# Mutating a nanobody against an anti-sigma factor antagonist

A histidine, set in a helix among valine, alanine and arginine side chains, marked the binding site on this target, an anti-sigma factor antagonist from Pseudonocardiaceae. None of the nanobodies here was made or assayed, so all structures and binding effects are predictions.

Target sequence, possibly one domain of the protein: MTDGNEPPTTRISDSPGSSTVHVELVSNDEGRITLCGEIDHGVAPQLDDALDQLLAEGADRLVVDFQRLSFFDSACISALVRAHARVTERGGTVKLVNVDQYAHRVLQISGLLPLFDIEPET

Starting nanobody: QVQLVESGGGLVQPGGSLRLSCAASGFTVSDSLMIWVRQAPGKGPEWIAYIFEDYKSFRDDSTKGRFTISRDNAKNTLYLQMTSLKPEDTALYYCARRDGGPSGKTYRGPGTQVTVSS

Numbering runs sequentially along each chain, not by an antibody scheme. In the starting model, the histidine, H84, met the binder's framework residue W47 and CDR2 residue Y50. More of CDR2 lay along the same helix, while CDR3 reached target S110 and G111. Each variant was built on and compared with the reference, the best design up to that point.

## S57Y

S57Y, in CDR2, was predicted to weaken binding greatly. The serine had hydrogen-bonded to target T88, whereas the variant had no reliable pose. An aromatic ring may have been too large for this spot.

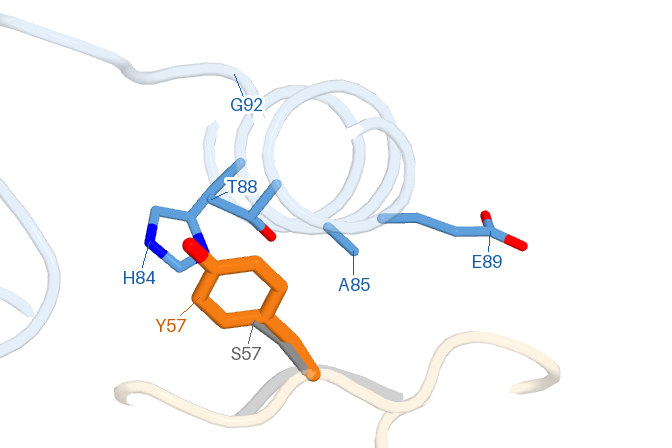
S57Y overlaid on the earlier pose, with the old side chain gray, the new one orange and target residues, including A85 and T88, blue. These views use one predicted model apiece and draw its polar contacts as dashes; the text follows the consensus of the predictions, so the two can differ.

## Y55K and S57K

Together, Y55K and S57K ranked far lower. In CDR2, Y55 had rested against target R82, A85 and R86. The variant could not be placed confidently, but two lysines near those arginines plausibly brought charge repulsion.

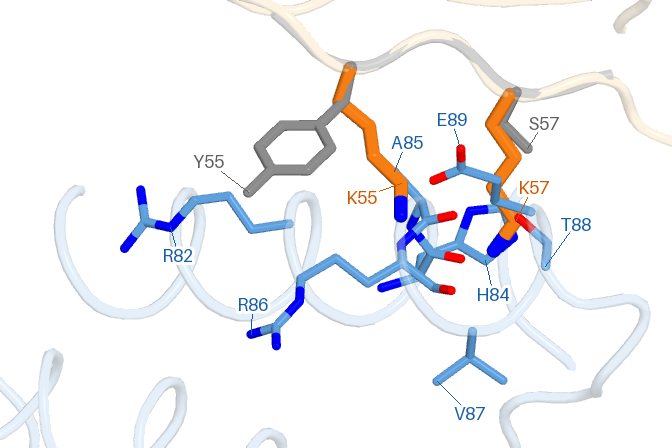
Y55K and S57K on the earlier pose, near target R82, R86 and T88.

## Y50W and D99S

Y50W with D99S gave a large predicted loss. Y50 had nestled among target V81, H84, A85 and L115, hydrogen-bonding to H84 and the helix backbone, while D99 in CDR3 only grazed target S110. That made Y50W the likelier cause, though no dependable pose emerged.

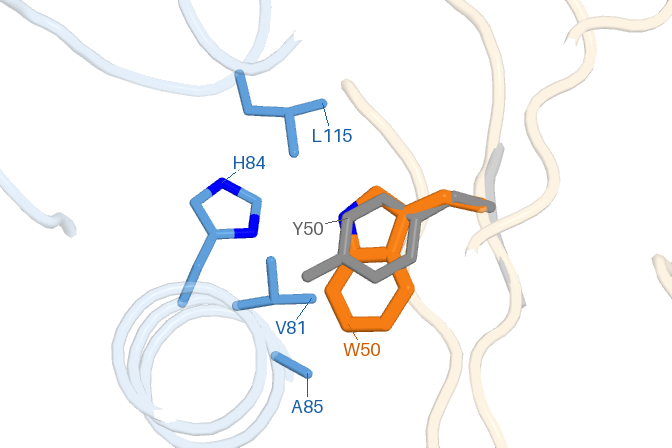
Y50W on the earlier pose, among target V81, H84, A85 and L115.

## Y50T

Y50T was inferior by the score. Its placement was uncertain, but threonine, despite keeping a hydroxyl, was probably too short to reproduce the tyrosine's packing and hydrogen bonds.

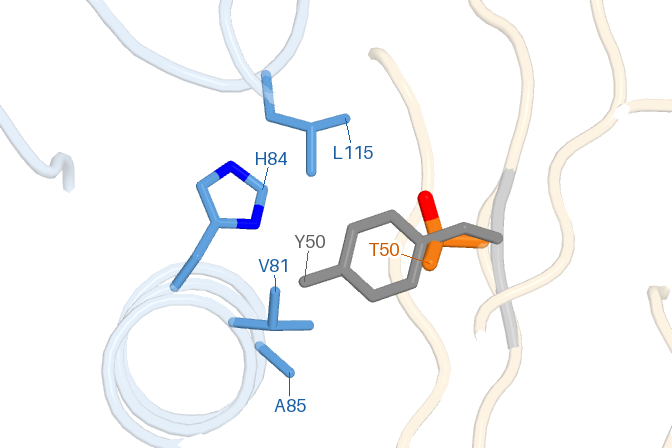
Y50T overlaid on the earlier pose beside target V81 and H84.

## F52Y

F52Y, in CDR2, ranked far lower. The phenylalanine had lain against target S78, V81 and R82. The added hydroxyl may have been hard to accommodate there, although the variant's model was too uncertain to tell.

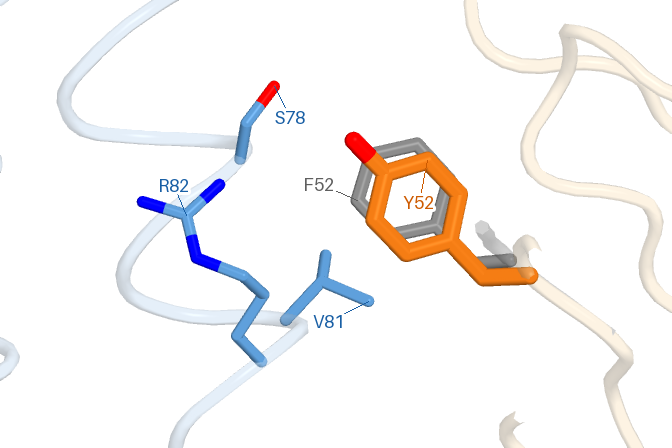
F52Y with target S78, V81 and R82.

## S57K and G100A

Pairing S57K with G100A was predicted to weaken binding. The mutations replaced the serine bonded to target T88 and a CDR3 glycine that brushed target S110. Without a trustworthy pose, the cause stayed open.

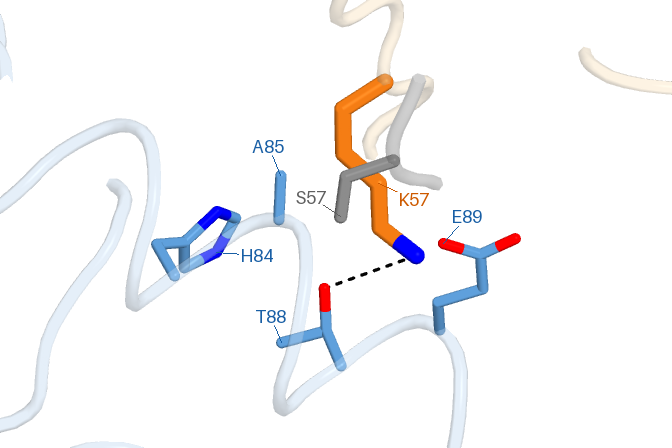
S57K near target H84, A85, T88 and E89.

## Y50R

Y50R was far inferior by the score. No convincing complex was found, and a flexible, charged arginine was presumably a poor substitute for a ring against the target's nonpolar V81 and L115.

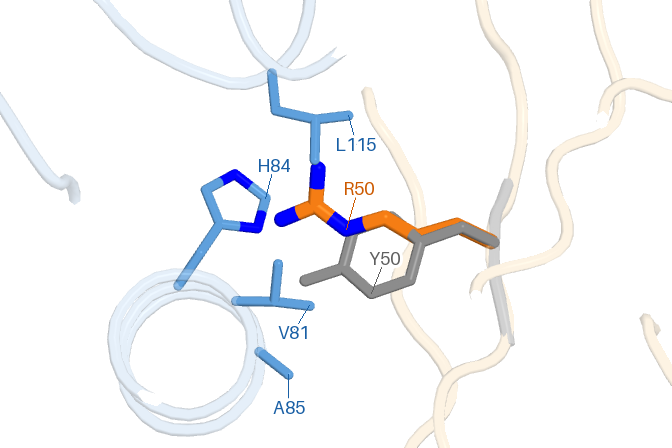
Y50R on the earlier pose, facing target V81, H84 and L115.

## E53R and G104T

E53R with G104T produced a large predicted loss. E53 in CDR2 had formed a salt bridge with target R82, while G104 in CDR3 hardly met target I109. Reversing the charge was the natural suspect, but the variant's contacts were unresolved.

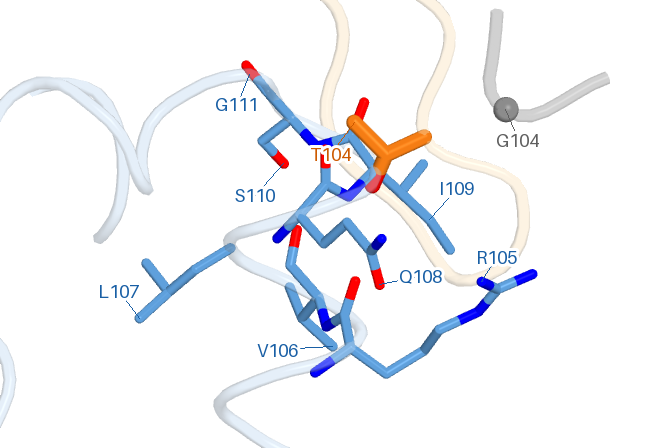
G104T on the earlier pose, near target I109 and S110.

## L33W and Y50F

The variant carrying L33W and Y50F ranked far lower. L33 in CDR1 had leaned on target V81. Tryptophan may have crowded that contact, and phenylalanine lacked Y50's hydrogen-bonding hydroxyl. Either could have mattered, and the pose was unreliable.

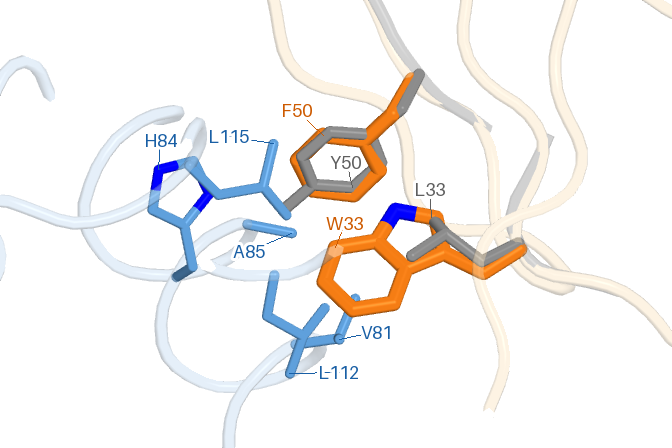
L33W and Y50F on the earlier pose, around target V81, H84 and L115.

## S57L

S57L was predicted to weaken binding sharply. Leucine could not keep the serine's hydrogen bond to target T88 and may have reached too far to fit, though its position was not confidently modelled.

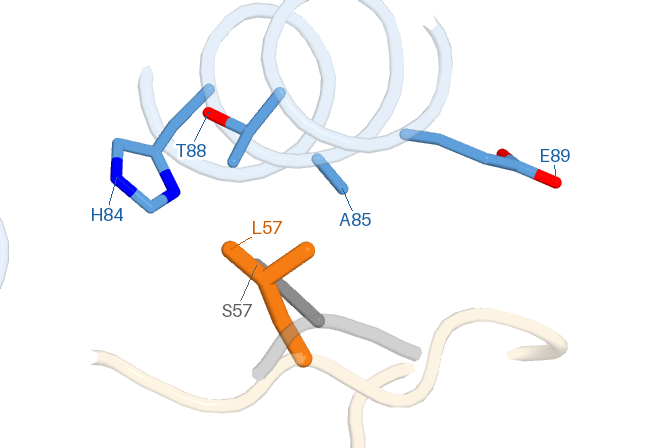
S57L beside target A85 and T88.

## S57N and G104I

S57N plus G104I was far inferior by the score. Both enlarged small residues, near target T88 and I109 respectively. With no credible pose, contacts could not explain the result.

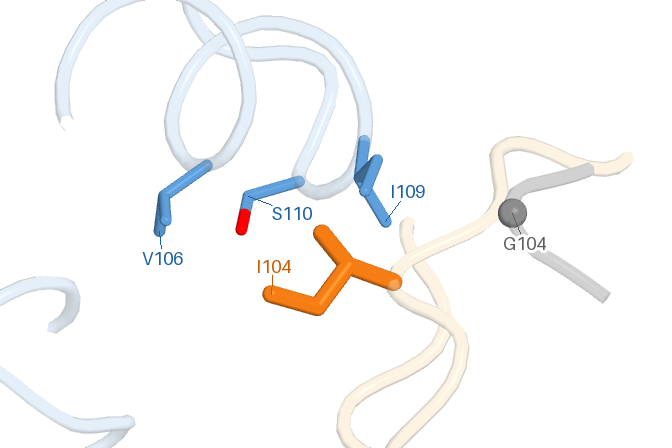
G104I on the earlier pose, with target V106, I109 and S110.

## G100A and P102Y

G100A with P102Y, both in CDR3, was predicted to strengthen binding, and this variant replaced the start as the reference. P102 had made no lasting contact. Y102 packed against target D73, I77 and V106 and hydrogen-bonded to the backbone of F72 and D73. Position 100 merely traded a faint contact with target S110 for faint ones with S74, I77 and S78. The tyrosine's new foothold was a plausible explanation, but neither mutation was tried alone.

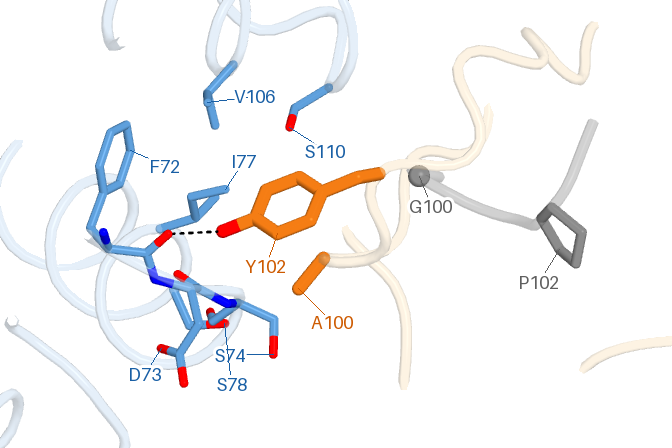
G100A and P102Y near target F72, D73, I77 and V106, with the old binder laid onto the new pose.

## S57K and S103N

Combining S57K and S103N brought a large predicted loss. S103 in CDR3 had no stable partner to lose, and the variant had no dependable pose. Lysine at 57 had now appeared in three lower-ranked pairs, suggesting a poor fit beside target T88.

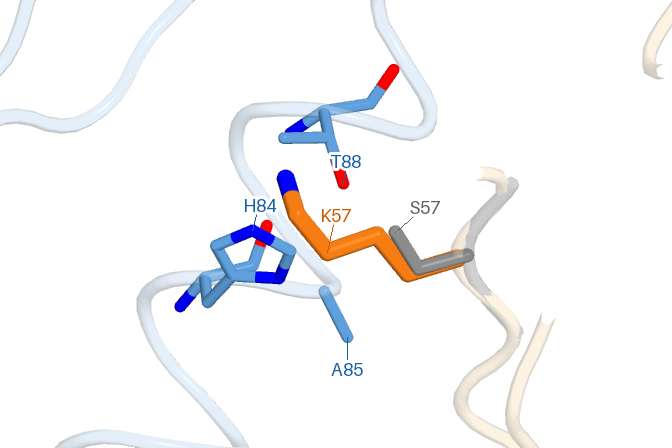
S57K on the earlier pose, beside target H84, A85 and T88.

## S57V

S57V ranked higher and was carried forward. Valine exchanged the hydrogen bond to target T88 for packing against A85 and T88. Its short, branched side chain seemingly fitted where leucine and tyrosine had been too large, although those were tried on the starting design. Elsewhere, binder R98 gained packing with target I77 and S110, and binder T106 gained a hydrogen bond to the backbone of target I109.

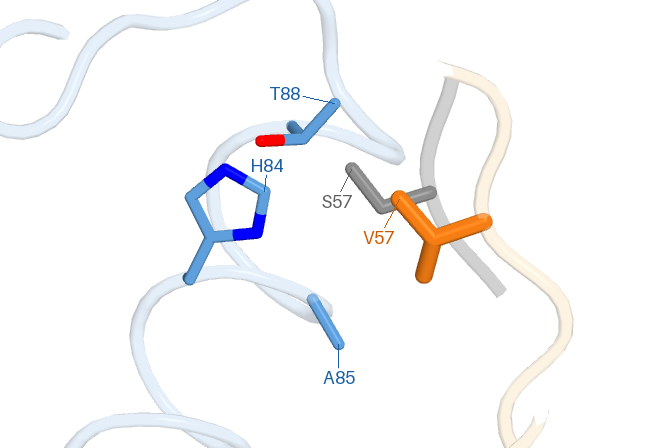
S57V with target H84, A85 and T88.

## E53D and Y55E

E53D with Y55E was far inferior by the score. The shorter aspartate may have strained the salt bridge to target R82, while glutamate removed the ring lying across R82, A85 and R86. The model was too uncertain to confirm either idea.

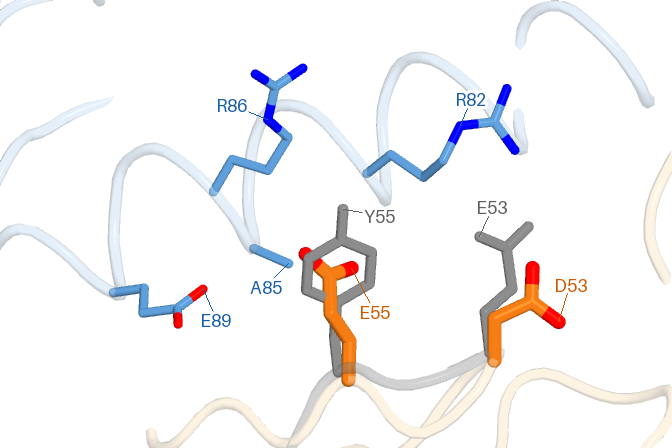
E53D and Y55E on the earlier pose, near target R82, A85 and R86.

## S103I and T106L

S103I and T106L, both in CDR3, gave a predicted gain and joined the reference. S103 had only skimmed target I109, whereas I103 packed against target V106 and hydrogen-bonded through its backbone to S110. Binder T106 had bonded to the backbone of target I109, S110 and G111. Its replacement, L106, made a backbone-to-backbone bond with I109 and rested on G111.

Between the mutations, binder G104 gained a backbone hydrogen bond to target S110, and K105 settled against target I109. Together, the nonpolar side chains appeared to seat the loop more closely while its backbone supplied the hydrogen bonds.

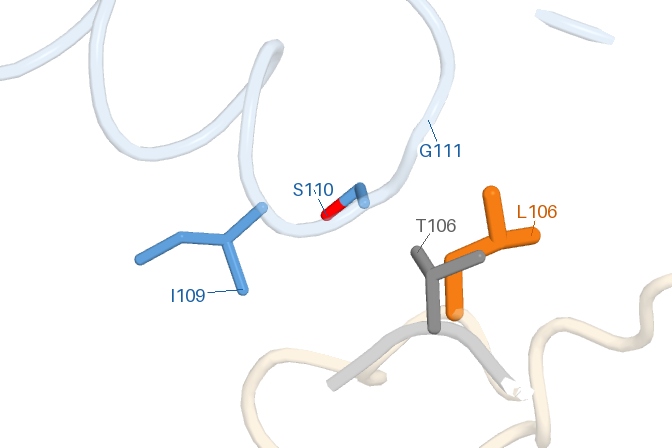
T106L beside target I109, S110 and G111.

## F52Y and G104E

F52Y with G104E ranked far lower. Y52 gained a hydrogen bond to target S78 and still met V81, but lost its packing against S78 and R82. E104 gave up the glycine's backbone bond to target S110 and scarcely reached I109, with which binder K105 also lost contact. The new hydrogen bond apparently did not repay these losses, consistent with the result for F52Y alone.

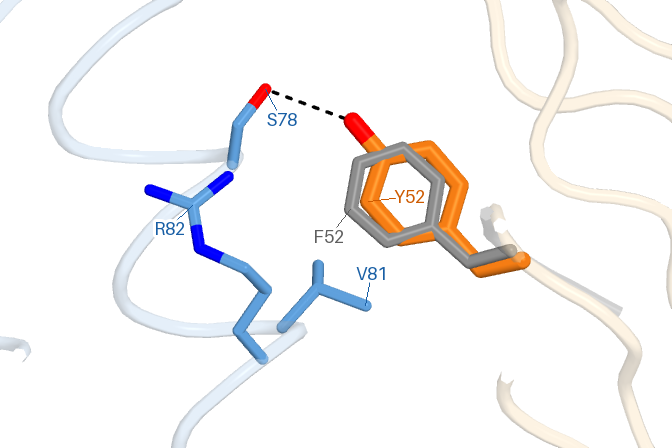
F52Y among target S78, V81 and R82.

## Y55E

On its own, Y55E was predicted to weaken binding greatly. An acid might seem a good match for target R82 and R86, yet the variant had no reliable pose. Since lysine here had also ranked lower, albeit in a pair, the site probably favored a broad ring against the arginines over either charge.

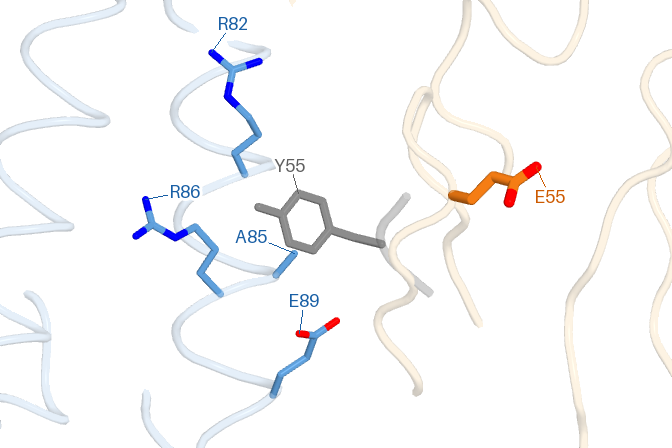
Y55E on the earlier pose, with target R82, A85 and R86.

## What the predictions favor

The best design carried S57V, G100A, P102Y, S103I and T106L. It ranked far higher than the start, and its interface was confidently modelled.

Final sequence: QVQLVESGGGLVQPGGSLRLSCAASGFTVSDSLMIWVRQAPGKGPEWIAYIFEDYKVFRDDSTKGRFTISRDNAKNTLYLQMTSLKPEDTALYYCARRDAGYIGKLYRGPGTQVTVSS

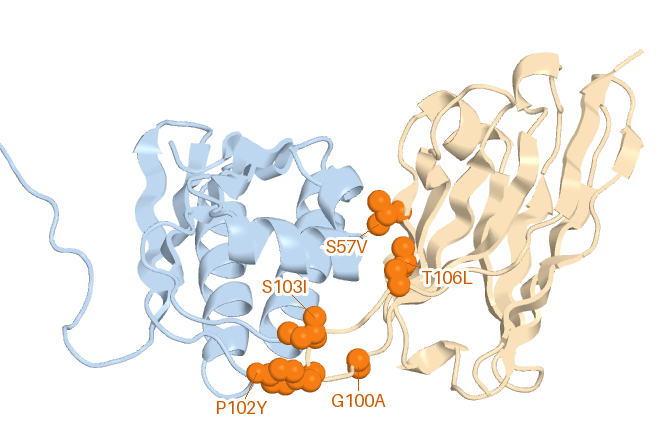
The final complex, with the target pale blue, the binder pale orange and the side chains that differ from the start as orange spheres.

Along the target's H84 helix, the predictions favor aromatic binder residues: Y50 for packing and hydrogen bonds, F52 against V81, and Y55 across the arginines. E53 supplies a salt bridge to target R82, and a compact valine suits position 57. Binder W47 and L33 add packing, though W47 was never varied and L33 never alone.

In CDR3, they favor an aromatic at 102, which in the final model packed against target F71 and shared a backbone hydrogen bond with S74. They also favor aliphatic side chains at 103 and 106, with G104 retained and the loop's backbone bonded to target I109 and S110.

They disfavor replacing Y50, adding a hydroxyl at 52, putting a charge at 55, and long or bulky side chains at 57. Changes to E53 and G104 also look unfavorable, though that evidence came only from paired mutations.